# Fitting a nanobody to a helix of Cas2

An arginine, long and positively charged, stands out on one helix of Cas2 beside a run of greasy side chains: leucine, valine and phenylalanine. This mixed surface is the site for our binder, a nanobody of 122 residues. The target is the CRISPR-associated endoribonuclease Cas2 from Actinomycetota. Every structure and binding effect described here is a computed prediction, and none has been measured.

Target sequence: MARRRYLLAYDIRDERRLRAVANCVEGYGHRMQYSVFICDLSPAELVFLRTDIDQLICHSEDSIMLIDLGSSDNPSGIVFLGRHQRLPDRGATII

Starting nanobody: QVQLVESGGGVVQAGGSLRLSCAASGSNLDDYVSAWYRQAPGNVRRLVAAIGPDESDANYEDSVRGRFTISRDNAENTVSLQMNSLKPEDTAIYYCNVDKNDGDTGRLTSSWGQGTQVTVSS

Here is the predicted structure of the unmutated complex.
């Protein structure tokens, strides 16, 4: 199955919801910053992620941004300054 | 725009099988991600299975993995859910859903069927 790399960033206004969202996204991707993840997902896996997040957030207060960074054929163009997490290998499974 | 009609629901004994079908009209499903959801009485609607445009790209919730199989037939413009080894806890209204990403806006074009009842008796 073909996966695409996504950057997922969130701004959650409640501490309990924030913890729930973080725990959920950890099942789909690799944490890069407190509220920023890299997720390598197929279209079917993305539906599961979106559905899980949708049920956890307050739609009037919380914000989720999901950026398609492309397939494994294209470099992401991500640049880090300061302390950072290592980018996962493309095609790696996150468990 | 895309219209969906589910079929195949009914009453079945525990351990039995059913096959749900979702026929699409108004547009082909080639670029859509298709899914089945279910809703038991007094509960929220839950995602059961999803299949990407590539028919090998299928994913399942844990409680149905190994028992249910989602498939697509682009020539017939249908999505199906084969449900084996049915349990009373599988009793629910099953809904077909298709989504298409609207490019770079983050918006989805989303369509839902009316639902089909599945009842598993013991």
């Amino acid at each position: 199955m073909a996966r695409r790399r996504y950057l997922l960033a969130y701004d959650i206004r409640d501490e309990r919801r924030l913890r729930a969202v973080a725990n959920c996204v950890e099942g789909y991707g690799h944490r890069m910053q407190y509220s920023v993840f890299i997720c390598d997902l197929s279209p079917a896996e993305l539906v599961f992620l979106r559905t899980d997040i949708d049920q956890l957030i307050c739609h009037s207060e919380d914000s989720i941004m999901l950026i398609d960074l492309g397939s494994s054929d294209n470099p992401s163009g991500i640049v880090f300054l300061g302390r950072h997490q290592r980018l996962p290998d493309r095609g790696a499974t996150i468990i | 725009q895309v219209q969906l009609v589910e079929s195949g629901g009914g009453v079945v004994q525990a351990g039995g099988s059913l096959r749900l079908s979702c026929a699409a009209s108004g547009s082909n499903l080639d670029d859509y991600v298709s899914a089945w959801y279910r809703q038991a009485p007094g509960n929220v609607r839950r995602l059961v299975a999803a299949i990407g445009p590539d028919e090998s790209d299928a994913n399942y919730e844990d409680s149905v993995r190994g028992r249910f199989t989602i498939s697509r037939d682009n020539a017939e413009n249908t999505v199906s859910l084969q449900m084996n080894s049915l349990k009373p806890e599988d009793t629910a209204i099953y809904y077909c859903n298709v989504d298409k990403n609207d490019g770079d806006t983050g918006r989805l074009t989303s369509s839902w069927g009316q639902g089909t009842q599945v009842t598993v008796s013991s």

Residues are numbered sequentially along each chain, with no antibody numbering scheme.

In the starting model, the nanobody's Val33, Leu47, Ala50, Pro53 and Asn59 cover a patch formed by target Pro43, Ala44, Val47 and Phe48. Binder Asp57 hydrogen bonds at the start of the helix, while Asp99 pairs with that prominent arginine, Arg50. Each design below adds substitutions to the current lead, the best nanobody so far, and is ranked against it.

## Asn101 to Met

What does methionine do at position 101, where the CDR3 loop's asparagine has no lasting contact with Cas2? The design ranks better and becomes the current lead. Met101 brushes target Leu46 and Leu66. The contact is light, but a flexible, nonpolar side chain probably suits these leucines better than a short, polar amide.

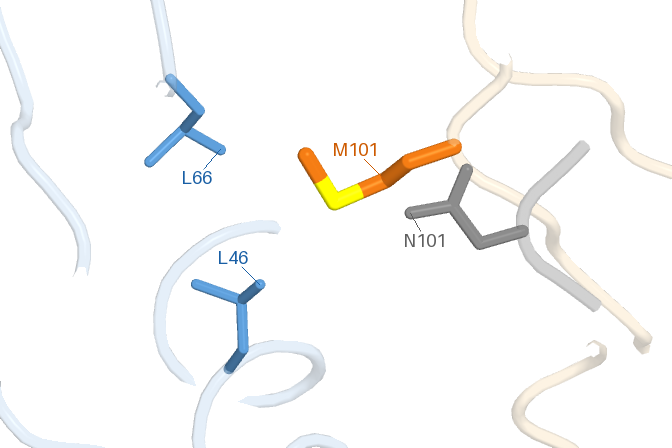
Asn101 to Met beside target Leu46 and Leu66, with the old side chain in gray, the new one in orange and target residues in blue. Here and below, any dashes link polar atoms that lie close in one sampled model; the text follows the consensus of the predictions, so the two can differ.

## Ile51 to Ser, Gly52 to Arg, Asp99 to Val

In CDR2, Ile51 grazes target Ala44, and Gly52 grazes both Pro43 and Ala44. Asp99 forms the salt bridge to target Arg50. What happens when all three change? The result ranks far worse, and the nanobody cannot be placed reliably. Crowding from the new arginine and loss of the charge pair are both plausible causes.

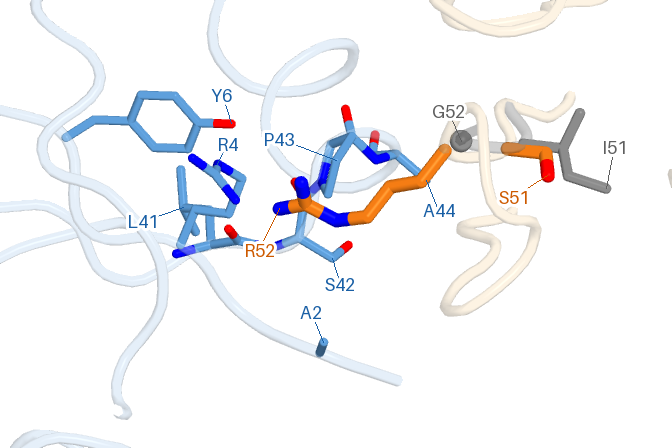
Gly52 to Arg and Ile51 to Ser, laid onto the earlier pose near target Ser42, Pro43 and Ala44.

## Ile51 to Ala, Asn59 to Tyr, Leu108 to Gln

Binder Asn59 rests against target Ala44 and Phe48, Leu108 lies along Arg50, and Ile51 skims Ala44. How does this trio of replacements fare? It ranks worse. Tyr59 adds contact with target Glu45 and Ala51 still skims Ala44, but Gln108 hardly reaches Arg50, and binder Ala50 comes off target Val47. The lost packing may outweigh what the tyrosine adds.

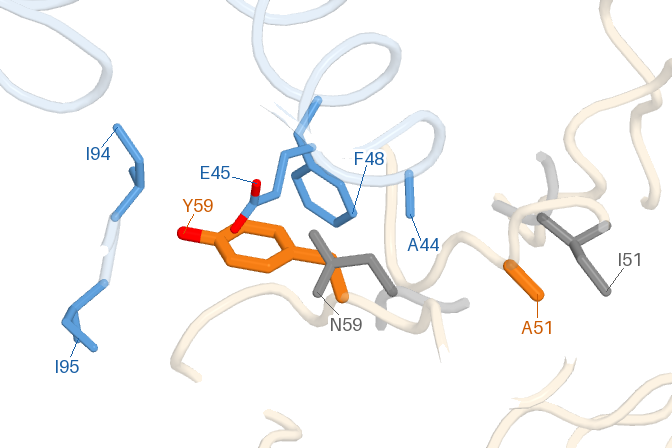
Asn59 to Tyr and Ile51 to Ala, with target Ala44, Glu45 and Phe48.

## Gly52 to Tyr, Pro53 to Gly, Ala58 to Phe

What if CDR2 gains two aromatic rings and gives up its proline? Pro53 sits against target Pro43, while Gly52 lightly meets Pro43 and Ala44, and Ala58 grazes Met1 and Ala44. This design ranks worse. Tyr52 takes over the Pro43 contact, Gly53 has no stable partner, and Ala50 again leaves target Val47. Trading rigid proline for flexible glycine may also loosen the loop.

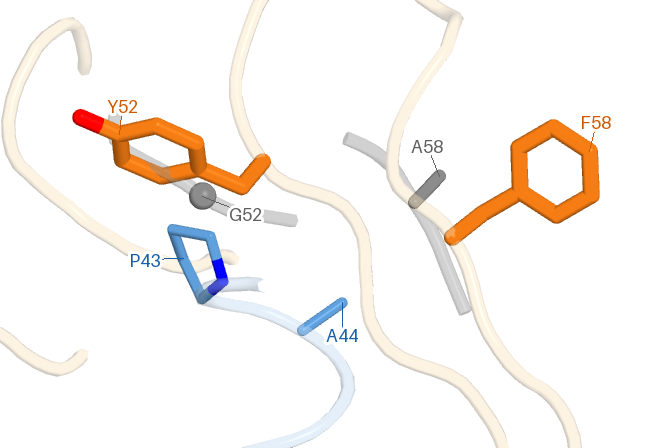
Gly52 to Tyr and Ala58 to Phe, near target Pro43 and Ala44.

## Ile51 to Val, Ser56 to Asp, Asp99 to Gly

Binder Ile51 and Ser56 make only glancing contact, with target Ala44 and Met1 respectively, while Asp99 pairs with Arg50. Where does changing them leave the design? It ranks far worse, with no dependable binding arrangement. Glycine cannot form the salt bridge, which is a likely contributor, though the other substitutions may share the blame.

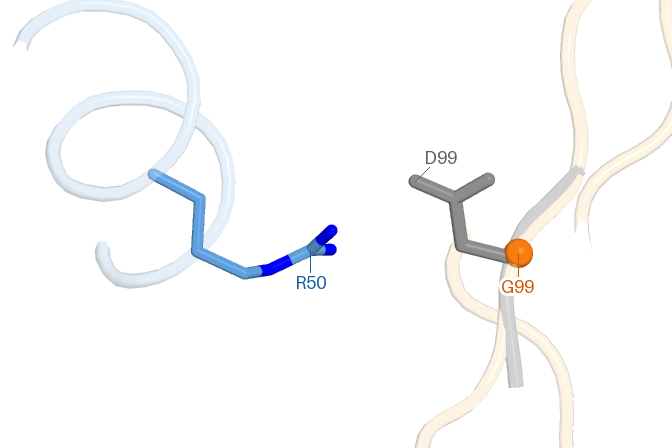
Asp99 to Gly, laid onto the earlier pose beside target Arg50.

## Leu29 to Val, Asp30 to Ser, Thr109 to Tyr

None of these binder residues, two in CDR1 and one in CDR3, consistently meets Cas2. Does replacing them matter? The design ranks about the same, so the current lead stays. The new side chains also remain out of contact. Elsewhere, Met101 settles against target Leu46 and Arg50, while Ala50 loses its packing with Val47, as does Asn59 with Ala44. These shifts may roughly cancel.

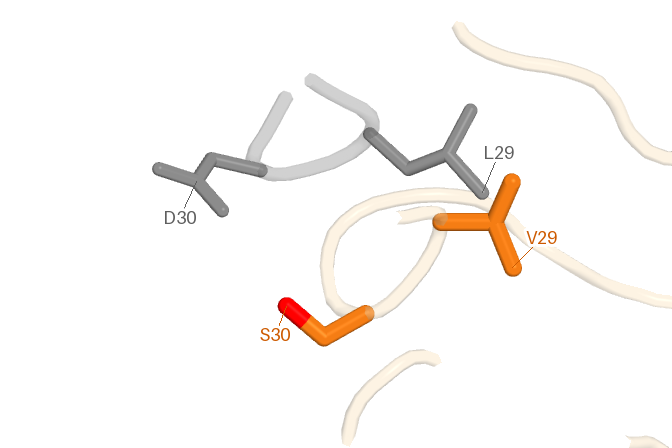
Leu29 to Val and Asp30 to Ser, with no target residue near enough to draw.

## Ala50 to Val, Gly52 to Ala, Pro53 to Leu

Binder Ala50 nestles among target Ala44, Val47 and Phe48. Nearby, Gly52 skims Pro43 and Ala44, and Pro53 leans on Pro43. What comes of making each a little larger? The design ranks far worse, and its placement is uncertain. CDR2 probably lies so close to the helix that even modest extra bulk is hard to fit.

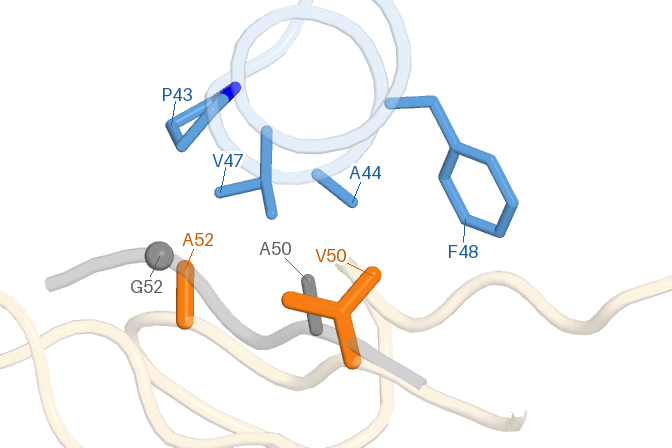
Ala50 to Val and Gly52 to Ala, with target Pro43, Ala44, Val47 and Phe48.

## Ile51 to Val, Gly52 to Phe, Pro53 to Val

How does the loop take a phenylalanine flanked by valines? Ile51 and Gly52 lightly touch the start of the target helix, and Pro53 rests on Pro43. This combination ranks far worse and yields no trustworthy complex. A ring at position 52 is unlikely to be the whole explanation, since the Tyr52 design still docks. Branched neighbors and the missing proline may compound its effect.

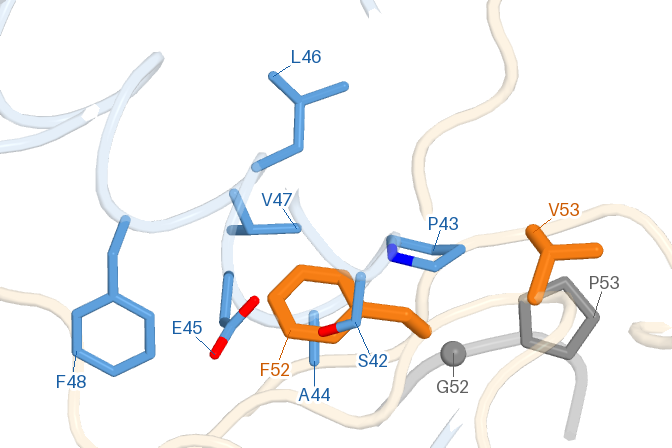
Gly52 to Phe and Pro53 to Val, laid onto the earlier pose along target Ser42 through Phe48.

## Asp99 to Ile

What happens when Asp99, the partner of target Arg50, is the only residue changed? With isoleucine there, the design ranks worse. Ile99 finds a nonpolar contact on target Val47, but the salt bridge is gone, and binder Ala50 and Asn59 ease away from Val47 and Ala44 respectively. The new packing apparently does not make up for leaving the arginine unpaired.

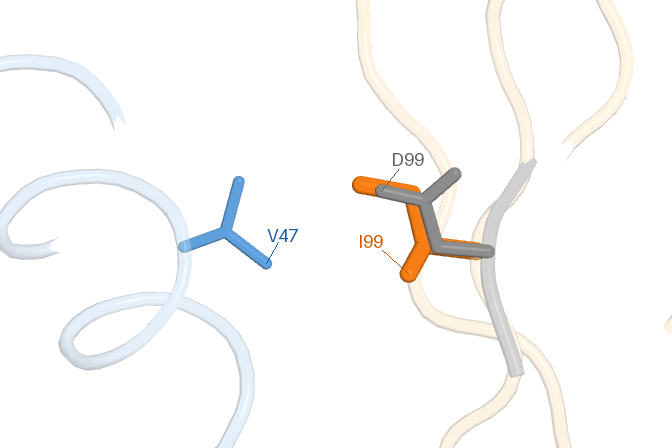
Asp99 to Ile beside target Val47, with the old binder laid onto the new pose.

## Asp99 to Thr

Can threonine, small and polar, stand in for the aspartate opposite target Arg50? It too ranks worse. Thr99 only grazes the arginine, and binder Asn59 loses its packing against target Ala44. Together, the two single substitutions suggest that the negative charge is what Asp99 contributes.

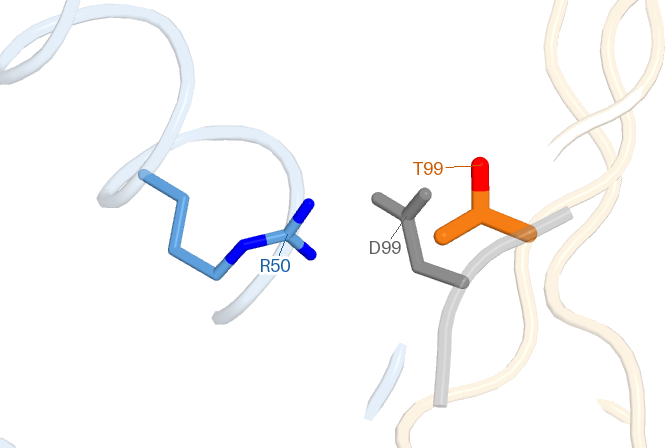
Asp99 to Thr, next to target Arg50.

## Ala50 to Phe, Pro53 to Ile, Asn59 to Asp

Binder Ala50 and Asn59 share target Ala44 and Phe48, with Ala50 also reaching Val47, and Pro53 covers Pro43. What follows from reworking this whole patch? The design ranks far worse, with no convincing fit to Cas2. Phenylalanine may be too large for the alanine's space, and Asp59 would put a charge against a nonpolar surface, but the effects cannot be separated here.

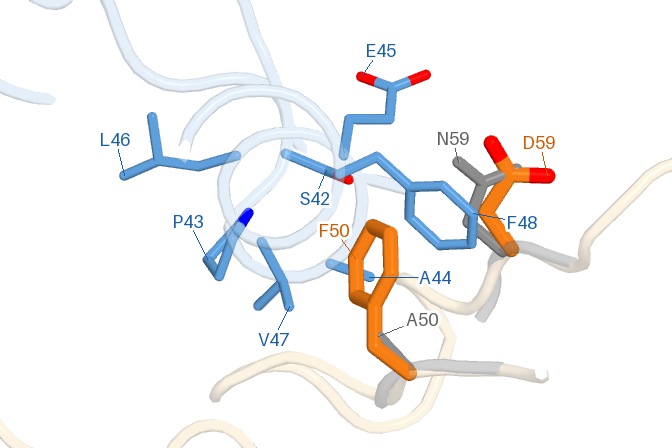
Ala50 to Phe and Asn59 to Asp, laid onto the earlier pose near target Ala44, Glu45, Val47 and Phe48.

## Ala50 to Leu

Ala50's neighbors on the target, Ala44, Val47 and Phe48, are all hydrophobic. How does leucine do among them? It ranks far worse, and this one substitution is enough to leave the nanobody without a reliable placement. Since the chemistry matches, size is the likely problem: a methyl group fits where a longer side chain would push the surfaces apart.

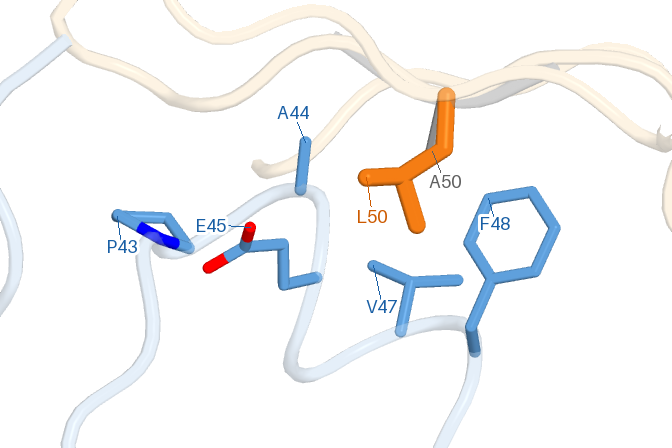
Ala50 to Leu, laid onto the earlier pose among target Ala44, Val47 and Phe48.

## Asp99 to Ile, Gly103 to Phe, Ser110 to Glu

In CDR3, Asp99 holds target Arg50, while Gly103 and Ser110 have no regular partner on Cas2. What do these three substitutions do together? The design ranks better and takes over as the current lead.

Phe103 lies against target Tyr6, Leu46, Leu66 and Asp68, extending the interface onto the strands beside the helix. Glu110 now forms the salt bridge with Arg50, and Ile99 lightly touches Val47 and Arg50. Binder Met101 also presses against Leu46 and Arg50, although Ala50, Asn59 and Leu108 give up some packing.

Asp99 to Ile ranks worse alone, so its company matters. Glu110 plausibly replaces the missing charge while Phe103 buries new surface, but neither is tested separately.

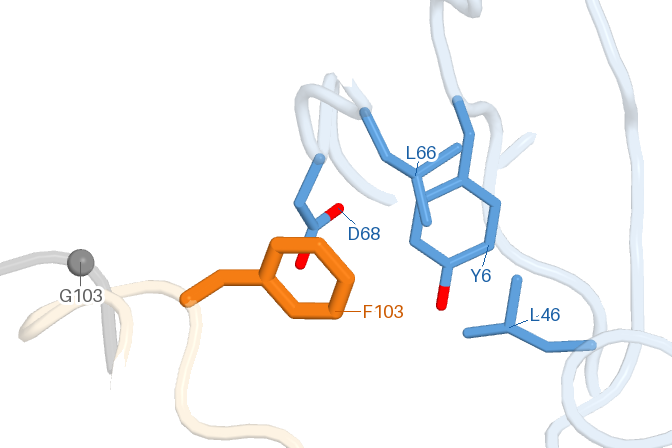
Gly103 to Phe, with target Tyr6, Leu46, Leu66 and Asp68.

## Ser34 to Met, Ala58 to Thr, Asp104 to Ser

In the current lead, none of these three residues keeps a contact with Cas2. Does changing them move the ranking? The design ranks better, and all three substitutions carry forward. Thr58 just reaches target Ala44, while Met34 and Ser104 stay out of contact. Binder Ile99 and Met101, however, now both rest on target Val47. The benefit may be indirect, through the way CDR3 sits, and no single substitution can claim it.

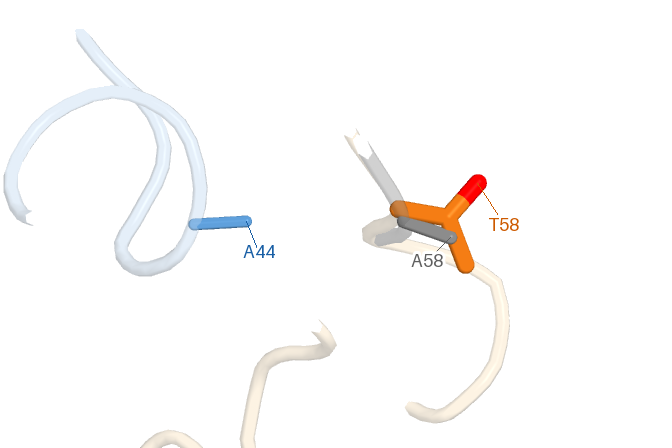
Ala58 to Thr, beside target Ala44.

## Val33 to Met, Ala50 to Phe, Met101 to Tyr

Binder Val33 covers target Pro43 and Val47, Ala50 meets Ala44 and Phe48, and Met101 spans Leu46, Val47 and Arg50. What if all three grow? The design ranks far worse, and no clear binding position emerges. Given the result for Ala50 to Leu, Phe50 could account for this alone, so we learn little about Met33 or Tyr101.

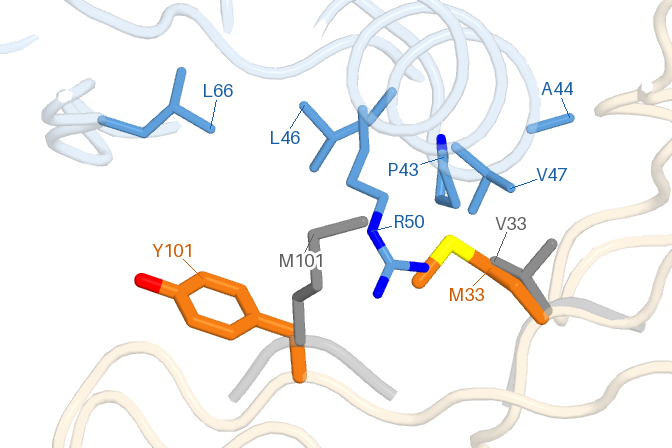
Met101 to Tyr and Val33 to Met, laid onto the earlier pose near target Pro43, Leu46, Val47 and Arg50.

## Val33 to Thr, Ser56 to Lys, Phe103 to Ile

Val33 touches target Pro43 and Val47, Ser56 brushes Met1, and Phe103 occupies the patch around Tyr6 and Leu46. How do their replacements compare? Together they rank worse. Thr33 keeps Val47 but loses Pro43, and Lys56 finds no lasting partner. Ile103 holds target Tyr6, Leu66 and Asp68 and adds Ile67, but misses Leu46. Binder Ile99 and Met101 also slip off Val47, so thinner nonpolar coverage of the helix is a reasonable explanation.

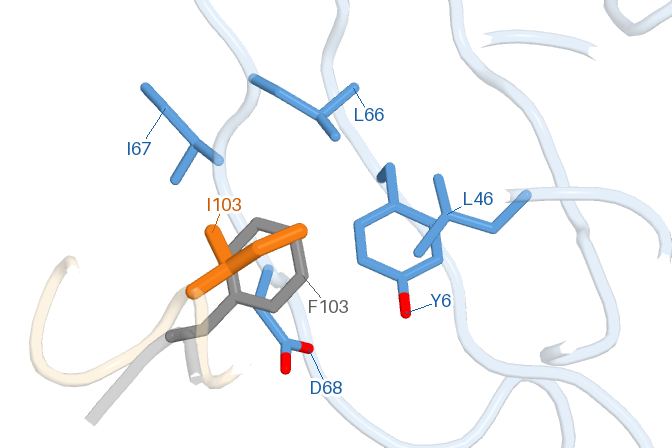
Phe103 to Ile, with target Tyr6, Leu46, Leu66, Ile67 and Asp68.

## Ile51 to Gly, Asp57 to Glu, Leu108 to Phe

Binder Asp57 lies against target Met1 and Ala44, hydrogen bonding to Ser42 and the Ala44 backbone. Ile51 and Leu108 only skim Ala44 and Arg50 respectively. What is the effect of changing this set? The design ranks far worse. Glu57 keeps the hydrogen bonds, though its packing shifts from Met1 to Ser42. Phe108 still skims Arg50, and Gly51 drops out of contact. These small changes do not explain so large a fall. Removing the Ile51 side chain may weaken the support beneath CDR2.

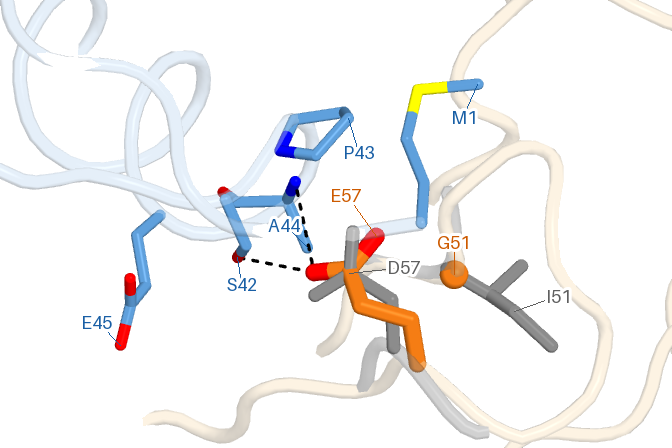
Asp57 to Glu and Ile51 to Gly, near target Met1, Ser42 and Ala44.

## Val33 to Leu, Pro53 to Ile, Phe103 to Asn

Val33 and Pro53 share target Pro43, Val33 also meets Val47, and Phe103 bridges the helix and strands. How do leucine, isoleucine and asparagine serve in their places? The design ranks far worse. Leu33 retains the valine's contacts, but Ile53 and Asn103 make none that last, and Met101 withdraws from target Val47 and Arg50. Binder Ala50, Asn59 and Leu108 regain some packing, apparently too little to offset those losses.

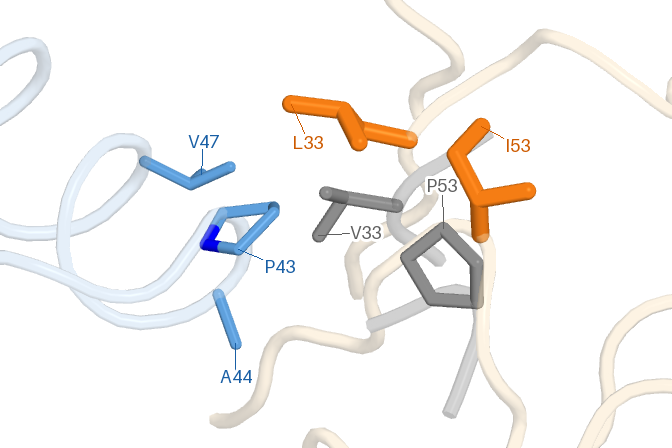
Val33 to Leu and Pro53 to Ile, with target Pro43, Ala44 and Val47.

## The final design

The best design overall combines Asn101 to Met, then Asp99 to Ile, Gly103 to Phe and Ser110 to Glu, and finally Ser34 to Met, Ala58 to Thr and Asp104 to Ser. It ranks far better than the starting nanobody, and its interface is predicted with confidence.

Final nanobody: QVQLVESGGGVVQAGGSLRLSCAASGSNLDDYVMAWYRQAPGNVRRLVAAIGPDESDTNYEDSVRGRFTISRDNAENTVSLQMNSLKPEDTAIYYCNVIKMDFSTGRLTESWGQGTQVTVSS

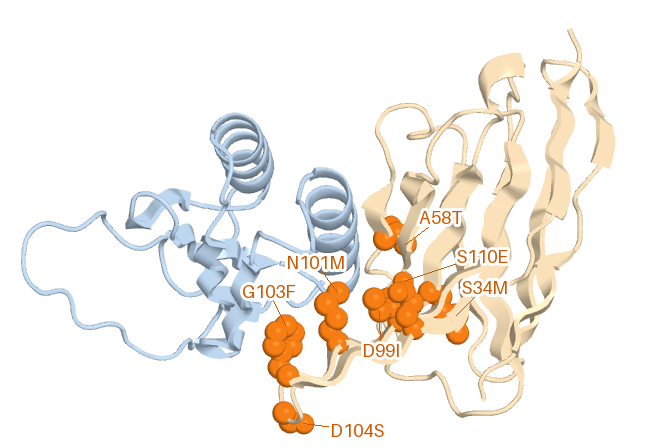
The whole final complex, with Cas2 in pale blue, the nanobody in pale orange and the side chains that differ from the start as orange spheres.

## What Cas2 wants from a binder

The predictions favor a close, compact fit at the start of the target helix. Binder Ala50 sits against target Ala44 and Phe48, Asn59 adds to the Phe48 contact, and Val33 and Pro53 cover Pro43. Asp57 supplies hydrogen bonds to target Ser42 and the Ala44 backbone.

The nanobody's framework contributes too, through positions that are never varied. Leu47 lies on target Val47, Phe48 and Thr51, Tyr37 hydrogen bonds to Thr51, and Arg45 makes a backbone hydrogen bond with Gln55.

In CDR3, the models favor larger nonpolar side chains: Ile99 on target Val47, a flexible Met101 across Leu46, Val47 and Arg50, and an aromatic Phe103 reaching Tyr6, Leu46, Leu66 and Asp68. They also favor an acidic partner for target Arg50, which can come from binder position 99 or 110.

The clearest things to avoid, by these predictions, are extra bulk at binder position 50 and an unpaired target Arg50. Every design that alters binder Ile51, Gly52 or Pro53, or replaces Phe103, also ranks worse or far worse, though always alongside other substitutions. The favored nanobody keeps CDR2 compact, keeps a charge on hand for the arginine and gains its extra surface through CDR3.